# Substitutions in a minibinder against a Nocardiopsis acyl carrier protein

The target is an acyl carrier protein from Nocardiopsis.

Target sequence: MTDSVDGVSELRAWLIEEVARRTATDPRRVDPALPFSALGLTSRGAAELTGALEVHMGRPVPTLLAWQYPSIDTLARHLVTGAHPAAAAGPAPAAGAPAEEPFRR

Starting binder sequence: MTREEKREIAKRAMKKVFGNPEEFMKKQIKDFSKQGKSSEEVKEEFYDLFYYLVYRQAEREGTLEEVKEVFYDVYDELWERVTA

Folding the sequences together gives this model.
């Protein structure tokens, strides 16, 4: 395993462990495709998770990102693709995508 | 500082966090209704969320004491407006 999906796999594993800790569940039973609410994470817990994620990654994570990407899988994929290929390609300004509104409809 | 001024500070912090707090709350209530949660459960869950996020914003702005004093009333009024 040399690269490409290693970032997503590592972040997914970290998120699984963090959600399991916050919900007192077995990490192996955390389904990363389910919404955080279905995993038993409170709305405050999801906001706290993004704060812990910001510390873990060493860079800003928008507070409401878990509402745009409401599962471990979608959140991890977004953060890695925005961080890994976008950072390497360097579209400078809008990693935090201010005008993205899929859920605000 | 008057209570009305403190309430405006809290509303401003809330807008900074959520953009449009009413719209955000309406959308979340609709989504939570699909999950079968009761109105009481939703109100409590949103209180915790709003308090946590607005509290952090107020800390960053140096207005935490003012916001904490009035936040429950501001939140309750928002909830009533959205659910009435």
């Amino acid at each position: 395993m040399t690269d490409s999906v290693d970032g997503v796999s590592e972040l997914r594993a970290w998120l699984i462990e963090e959600v399991a800790r916050r919900t007192a569940t077995d990490p192996r039973r955390v389904d990363p495709a389910l919404p955080f609410s279905a995993l038993g994470l409170t709305s405050r817990g999801a906001a706290e998770l993004t704060g812990a994620l910001e510390v873990h990654m060493g860079r800003p994570v928008p507070t409401l990102l878990a509402w745009q990407y409401p599962s471990i899988d979608t959140l991890a994929r977004h953060l890695v693709t925005g961080a890994h290929p976008a950072a390497a390609a360097g579209p400078a300004p809008a990693a935090g995508a201010p005008a993205e509104e899929p859920f605000r409809r | 500082m008057t209570r009305e001024e403190k309430r405006e500070i809290a509303k401003r912090a809330m807008k900074k966090v959520f953009g449009n707090p009413e719209e955000f709350m309406k959308k979340q209530i609709k989504d939570f209704s699909k999950q079968g949660k009761s109105s009481e459960e939703v109100k409590e869950e949103f209180y915790d969320l709003f308090y946590y996020l607005v509290y952090r914003q107020a800390e960053r702005e140096g207005t935490l004491e003012e916001v904490k004093e009035v936040f429950y009333d501001v939140y309750d009024e928002l909830w009533e407006r959205v659910t009435a």

All structures and effects on binding described here come from computation rather than experiment.

## Trial 1

Together, Phe18Tyr, Phe24Ile and Glu45Arg are predicted to impair binding relative to the starting design, which remains the parent (the best design so far). In the parent, Phe18 in helix 1 rests against target Leu64, and Phe24 in helix 2 against target Trp67. Glu45 in helix 3 hydrogen bonds to the backbone and side chain of target Ser43. Arginine cannot replace a carboxylate as an acceptor, a plausible cost, but the variant has no reliable pose to confirm this.

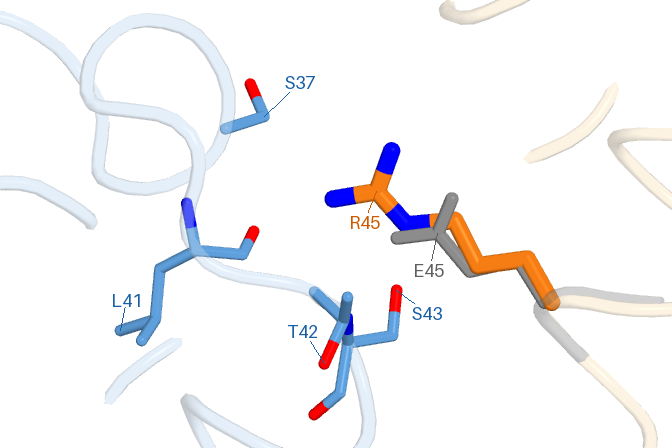
Glu45Arg laid onto the parent's pose, with the old side chain gray, the new one orange, and target Ser37, Leu41, Thr42 and Ser43 blue. In every panel, a dashed line is a polar contact in that particular model; a bond that most other predictions lack is treated as absent in the text.

## Trial 2

The variant carrying Phe32Trp, Tyr52Ala and Arg56Lys is predicted to bind worse and is dropped. Binder Tyr52 in helix 3 lies across target Arg44, Ala47 and Glu48, whereas the other two residues make only marginal contact. Removing the tyrosine ring is the likeliest cause, although the variant's placement is uncertain.

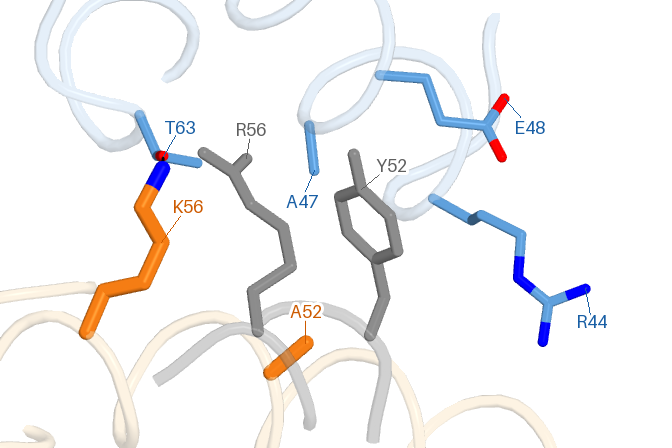
Tyr52Ala and Arg56Lys with target Arg44, Ala47, Glu48 and Thr63.

## Trial 3

Gln35Ser leaves predicted binding essentially unchanged, and the parent stays. Binder Gln35 in helix 2 hydrogen bonds to target Ser37. The tolerance for a shorter side chain suggests that this bond contributes little, though the serine's own contacts cannot be assigned.

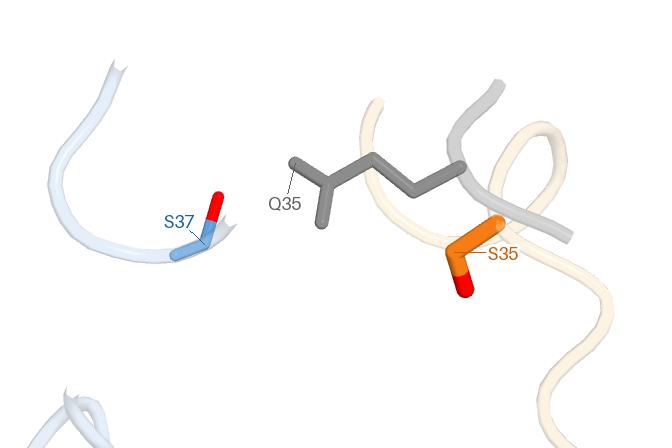
Gln35Ser on the parent's pose, beside target Ser37.

## Trial 4

Met14Phe, Leu53Val and Leu64Ala in the binder are computed to be roughly neutral and are not adopted. In helix 3, Leu53 meets target Ala47 and Thr63, while the smaller valine keeps only Thr63 in a shifted pose. The other two positions, in helices 1 and 4, have no consistent target contact before or after.

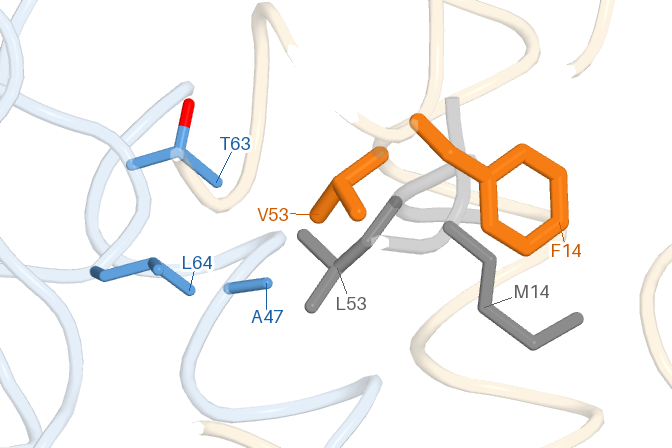
Leu53Val and Met14Phe with target Ala47, Thr63 and Leu64.

## Trial 5

Tyr51Glu with Glu59Arg, both in helix 3, gives a predicted gain, and this variant becomes the parent. Neither original residue engages the target steadily. As the pose shifts, Glu51 comes just within reach of target Arg44, while Arg59 stays off the interface. Attraction between the new carboxylate and the target's arginine may help, but neither substitution is tested alone.

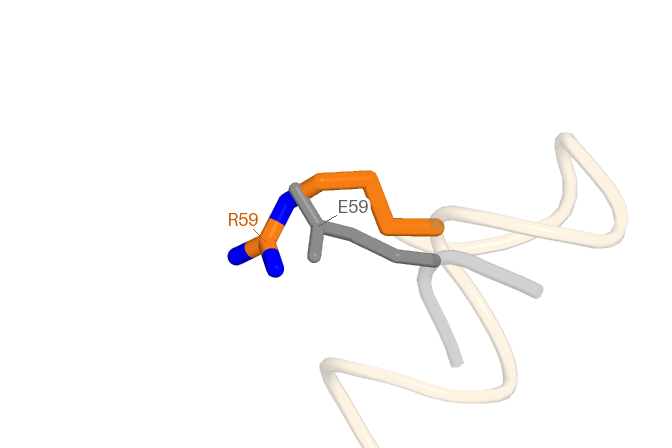
Glu59Arg, with no target residue near enough to draw.

## Trial 6

Phe18Gln, Leu49Ile and Gln57Asn produce a large predicted loss and are discarded. In the parent, Phe18 contacts target Leu64, Leu49 in helix 3 sits against target Ser43 and Trp67, and Gln57 has no stable partner on the target. No dependable pose emerges. A polar amide at 18 and a β-branched side chain at 49 could each disturb nonpolar packing.

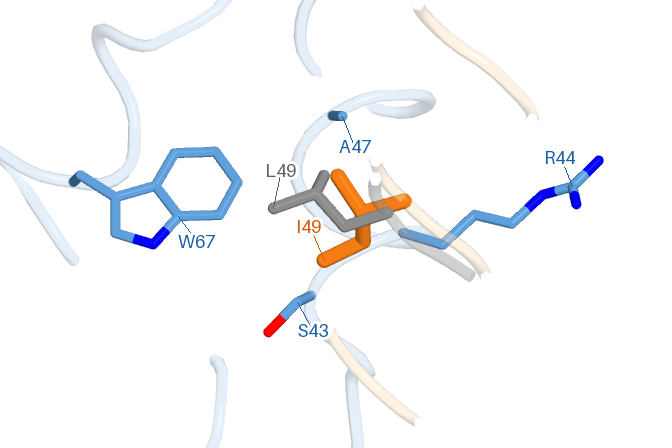
Leu49Ile on the parent's pose, with target Ser43, Arg44, Ala47 and Trp67.

## Trial 7

The combination of Phe18Tyr, Glu45Thr and Leu49Gln is computed to be strongly unfavorable, so the parent stands. The variant cannot be placed with confidence. Threonine is probably unable to reproduce glutamate's bonds to target Ser43, and the other substitutions bring polar groups to positions facing target Leu64 and Trp67.

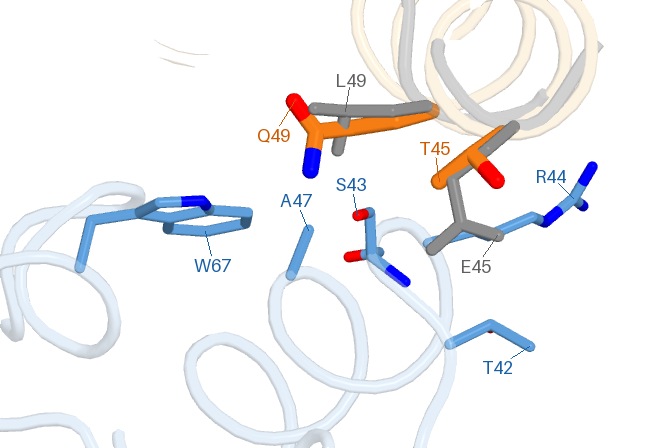
Leu49Gln and Glu45Thr on the parent's pose, near target Ser43, Arg44 and Trp67.

## Trial 8

Glu45Ser alone is predicted to impair binding severely and is not kept. This isolates position 45 as a major contributor. Although the new pose is unresolved, serine presumably lacks the reach and charge that let glutamate engage both the backbone and hydroxyl of target Ser43.

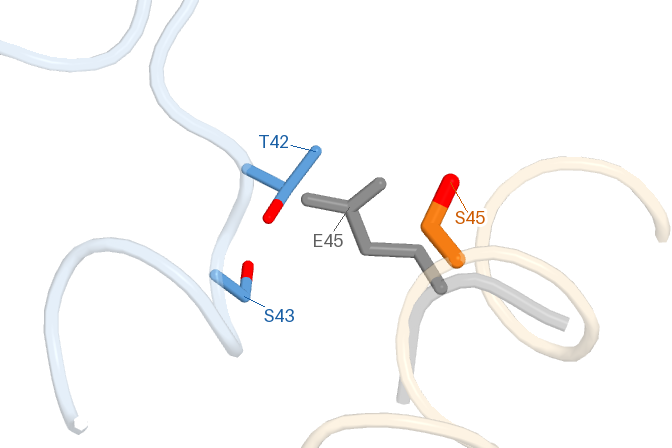
Glu45Ser on the parent's pose, with target Thr42 and Ser43.

## Trial 9

With Lys16Arg, Phe24Lys and Phe46Leu, the design is predicted to bind much worse, and the parent is retained. The parent's Phe24 covers both target Leu64 and Trp67, while Phe46 only grazes target Ser43 and Lys16 has no steady contact. A charge against that hydrophobic pair is the most plausible problem, though no trustworthy pose shows it.

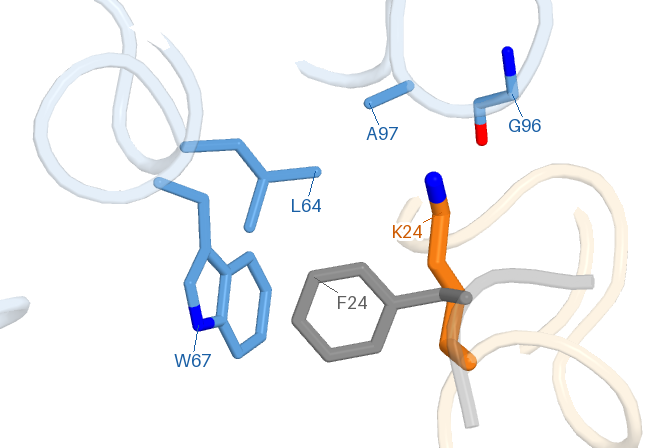
Phe24Lys with target Leu64, Trp67, Gly96 and Ala97.

## Trial 10

Gln35Tyr, Asp48His and Tyr52Lys lead to a large predicted loss and are set aside. In the parent, Asp48 and Tyr52 lie one helical turn apart against target Arg44, and Gln35 scarcely reaches target Ser37. The variant's contacts are uncertain, but removing an acid and trading a ring for a cation probably makes helix 3 less complementary to the arginine.

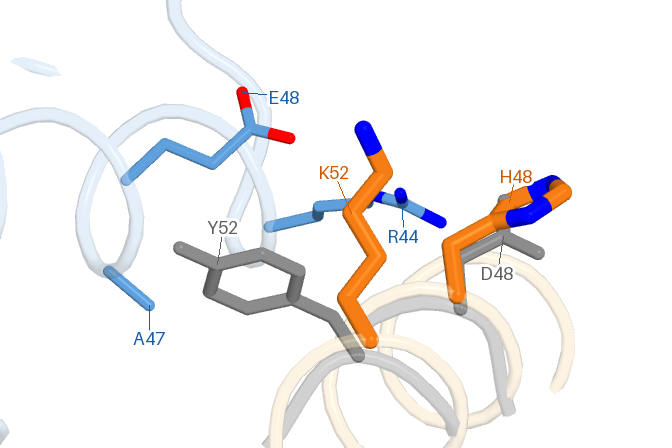
Tyr52Lys and Asp48His on the parent's pose, with target Arg44, Ala47 and Glu48.

## Trial 11

Pairing Gly19Tyr with Asp48Val is computed to be highly unfavorable, and neither is carried forward. Valine removes the negative charge beside target Arg44. Binder Gly19 has no regular target contact but lies in a loop that may need its flexibility. Either could explain the result, and the variant has no reliable pose.

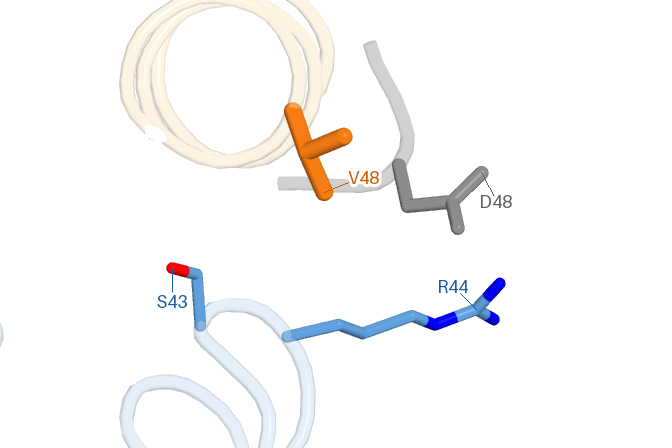
Asp48Val beside target Ser43 and Arg44.

## Trial 12

Phe32Leu is predicted to improve binding and enters the parent. The phenylalanine in helix 2 brushes target Ser43, whereas leucine makes no persistent contact and the pose shifts. Direct contacts do not explain the gain, though a smaller side chain might let neighboring residues settle better.

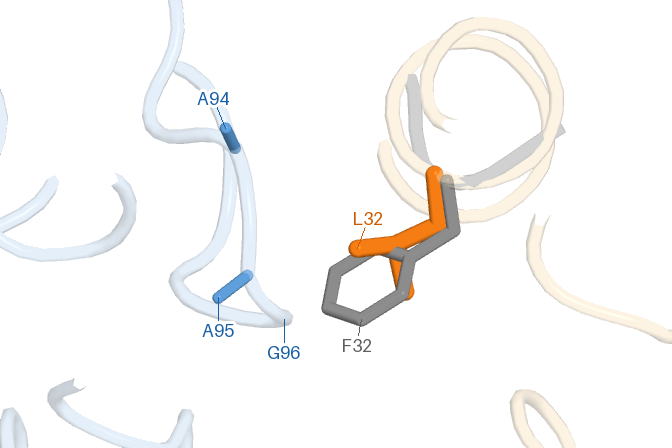
Phe32Leu, with the old binder laid onto the new pose, near target Ala94, Ala95 and Gly96.

## Trial 13

Gln28Glu plus Leu49Ala yields a predicted loss, leaving the parent in place. Position 28 in helix 2 touches target Trp67 only lightly with either residue. Ala49 retains target Ser43 but gives up Trp67. In the shifted pose, binder Leu53 picks up that tryptophan, while binder Arg56 loses a hydrogen bond to target Thr63. The rearrangement apparently fails to make up for leucine's missing bulk.

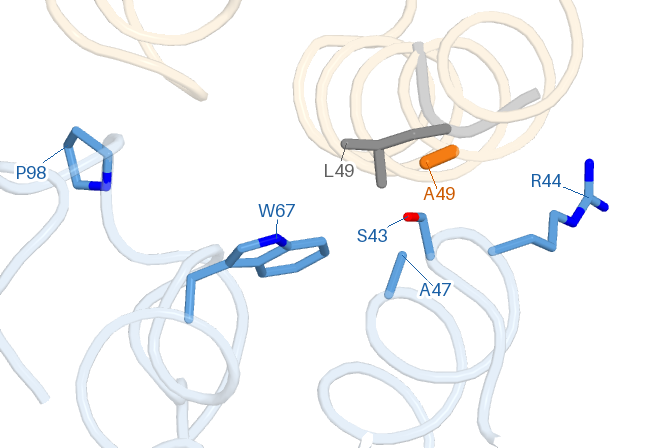
Leu49Ala with target Ser43, Arg44, Ala47 and Trp67.

## Trial 14

Val17Phe, Gln28Phe and Asp31Trp are together predicted to impair binding and are not retained. All three positions go from little or no contact to direct packing: Phe17 on target Thr63, Phe28 on target Ser43 and Trp67, and Trp31 on target Trp67. However, the binder moves, separating its Phe18 from target Leu64 and its Leu53 from target Ala47. The added rings may displace better packing than they supply.

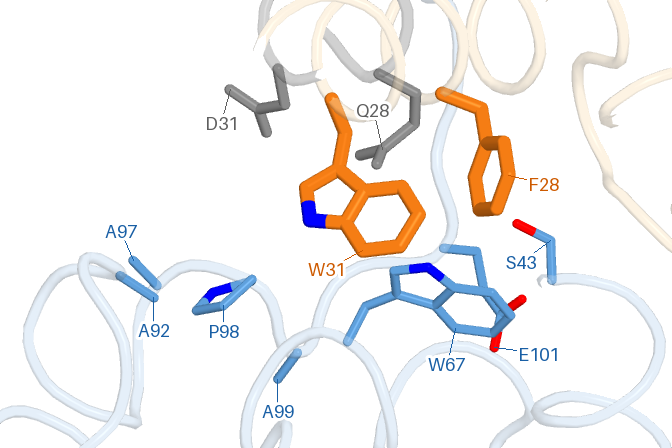
Gln28Phe and Asp31Trp with target residues including Ser43, Trp67 and Pro98.

## Trial 15

The reversion Leu32Phe, combined with Lys37Ala, is computed to be unfavorable, so the parent is unchanged. Unlike leucine, the restored ring contacts target Pro98, in an altered pose. Binder position 37, in a loop, makes no steady contact either way. The result agrees with the preference for leucine in trial 12, although Lys37Ala may contribute.

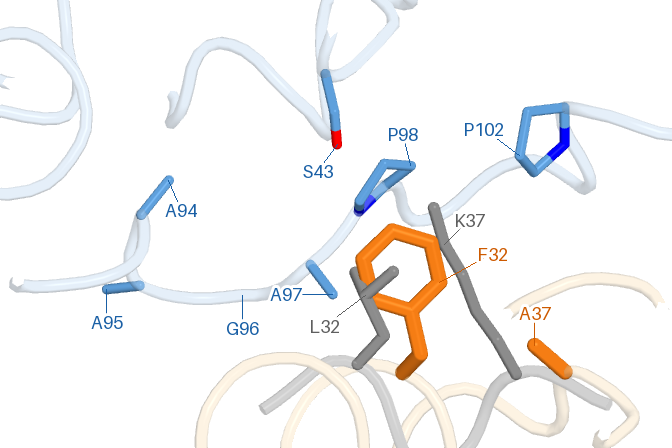
Leu32Phe and Lys37Ala with target residues including Ser43 and Pro98.

## Trial 16

A variant with Phe24Leu and Asp31Met is predicted to bind far worse and is dropped. Its pose is uncertain. Because the parent's Asp31 has no consistent contact while Phe24 spans target Leu64 and Trp67, the loss suggests that position 24 needs a broad aromatic face as well as hydrophobicity.

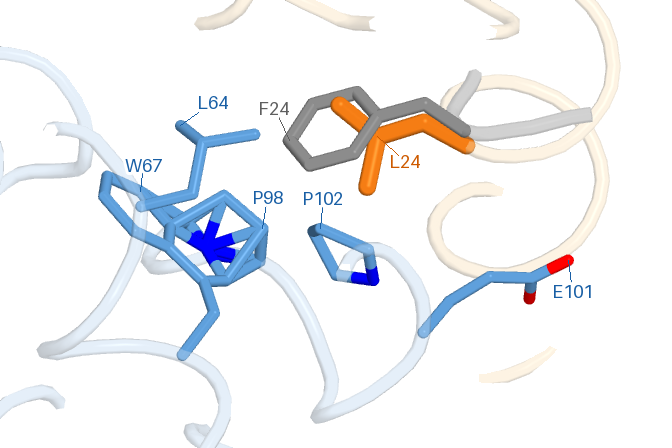
Phe24Leu on the parent's pose, near target Leu64, Trp67 and Pro98.

## Trial 17

Asp31Ile and Glu45Ala bring a large predicted loss, and the parent is kept. Binder Asp31 lies outside the steady interface, whereas alanine at 45 cannot form the side-chain hydrogen bonds to target Ser43. The variant is not reliably positioned, but trial 8 suggests that losing this glutamate is enough to account for the result.

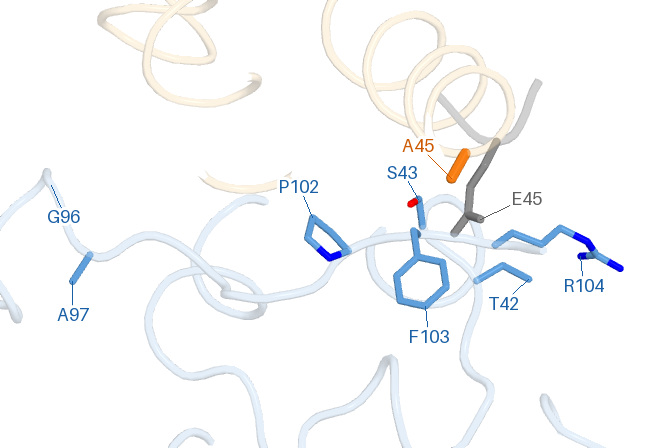
Glu45Ala with target residues including Thr42 and Ser43.

## Trial 18

Glu23Ala, Phe46Leu and Thr63Val in the binder are predicted to improve binding greatly, and all are adopted. These positions, in helices 2, 3 and 4 respectively, have no steady target contact before or after. The pose shifts, but their contacts do not explain the gain. Phe46Leu also appears in trial 9, which strengthens the suspicion that Phe24Lys drives the loss there.

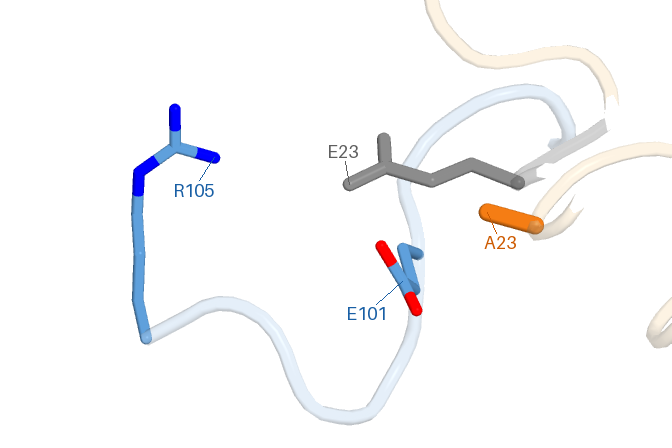
Glu23Ala with target Glu101 and Arg105.

## What the predictions favor

The best design is the trial 18 variant, which is predicted to bind far better than the start and has a confidently modelled interface. It carries Glu23Ala, Phe32Leu, Phe46Leu, Tyr51Glu, Glu59Arg and Thr63Val.

Final binder sequence: MTREEKREIAKRAMKKVFGNPEAFMKKQIKDLSKQGKSSEEVKEELYDLFEYLVYRQARREGVLEEVKEVFYDVYDELWERVTA

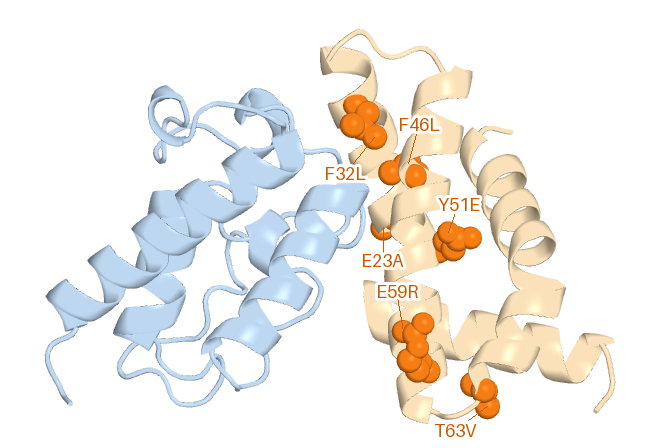
The final complex, with the target pale blue, the binder pale orange and side chains that differ from the start as orange spheres.

The predictions favor an interface built on binder helix 3. The clearest requirement is glutamate at 45, hydrogen bonded to target Ser43. Acidic and aromatic side chains suit target Arg44: in the final design Asp48 lies against it, Glu51 forms a salt bridge with it, and Tyr52 covers it along with target Ala47 and Glu48.

Target Leu64 and Trp67 favor sizeable nonpolar partners, supplied by binder Phe18, Phe24 and Leu49, although this evidence comes from combined substitutions. Binder Leu53 adds packing on target Ala47 and Thr63, and valine appears tolerable there. Hydrogen bonds from binder Gln28 to target Trp67 and from binder Arg56 to target Thr63 complete the site. Outside the steady contacts, leucine is preferred to phenylalanine at 32.

The predictions argue against replacing Glu45, removing the acid at 48 or the ring at 52, making positions 18, 24 and 49 smaller or more polar, and crowding the area around target Trp67 with several extra rings.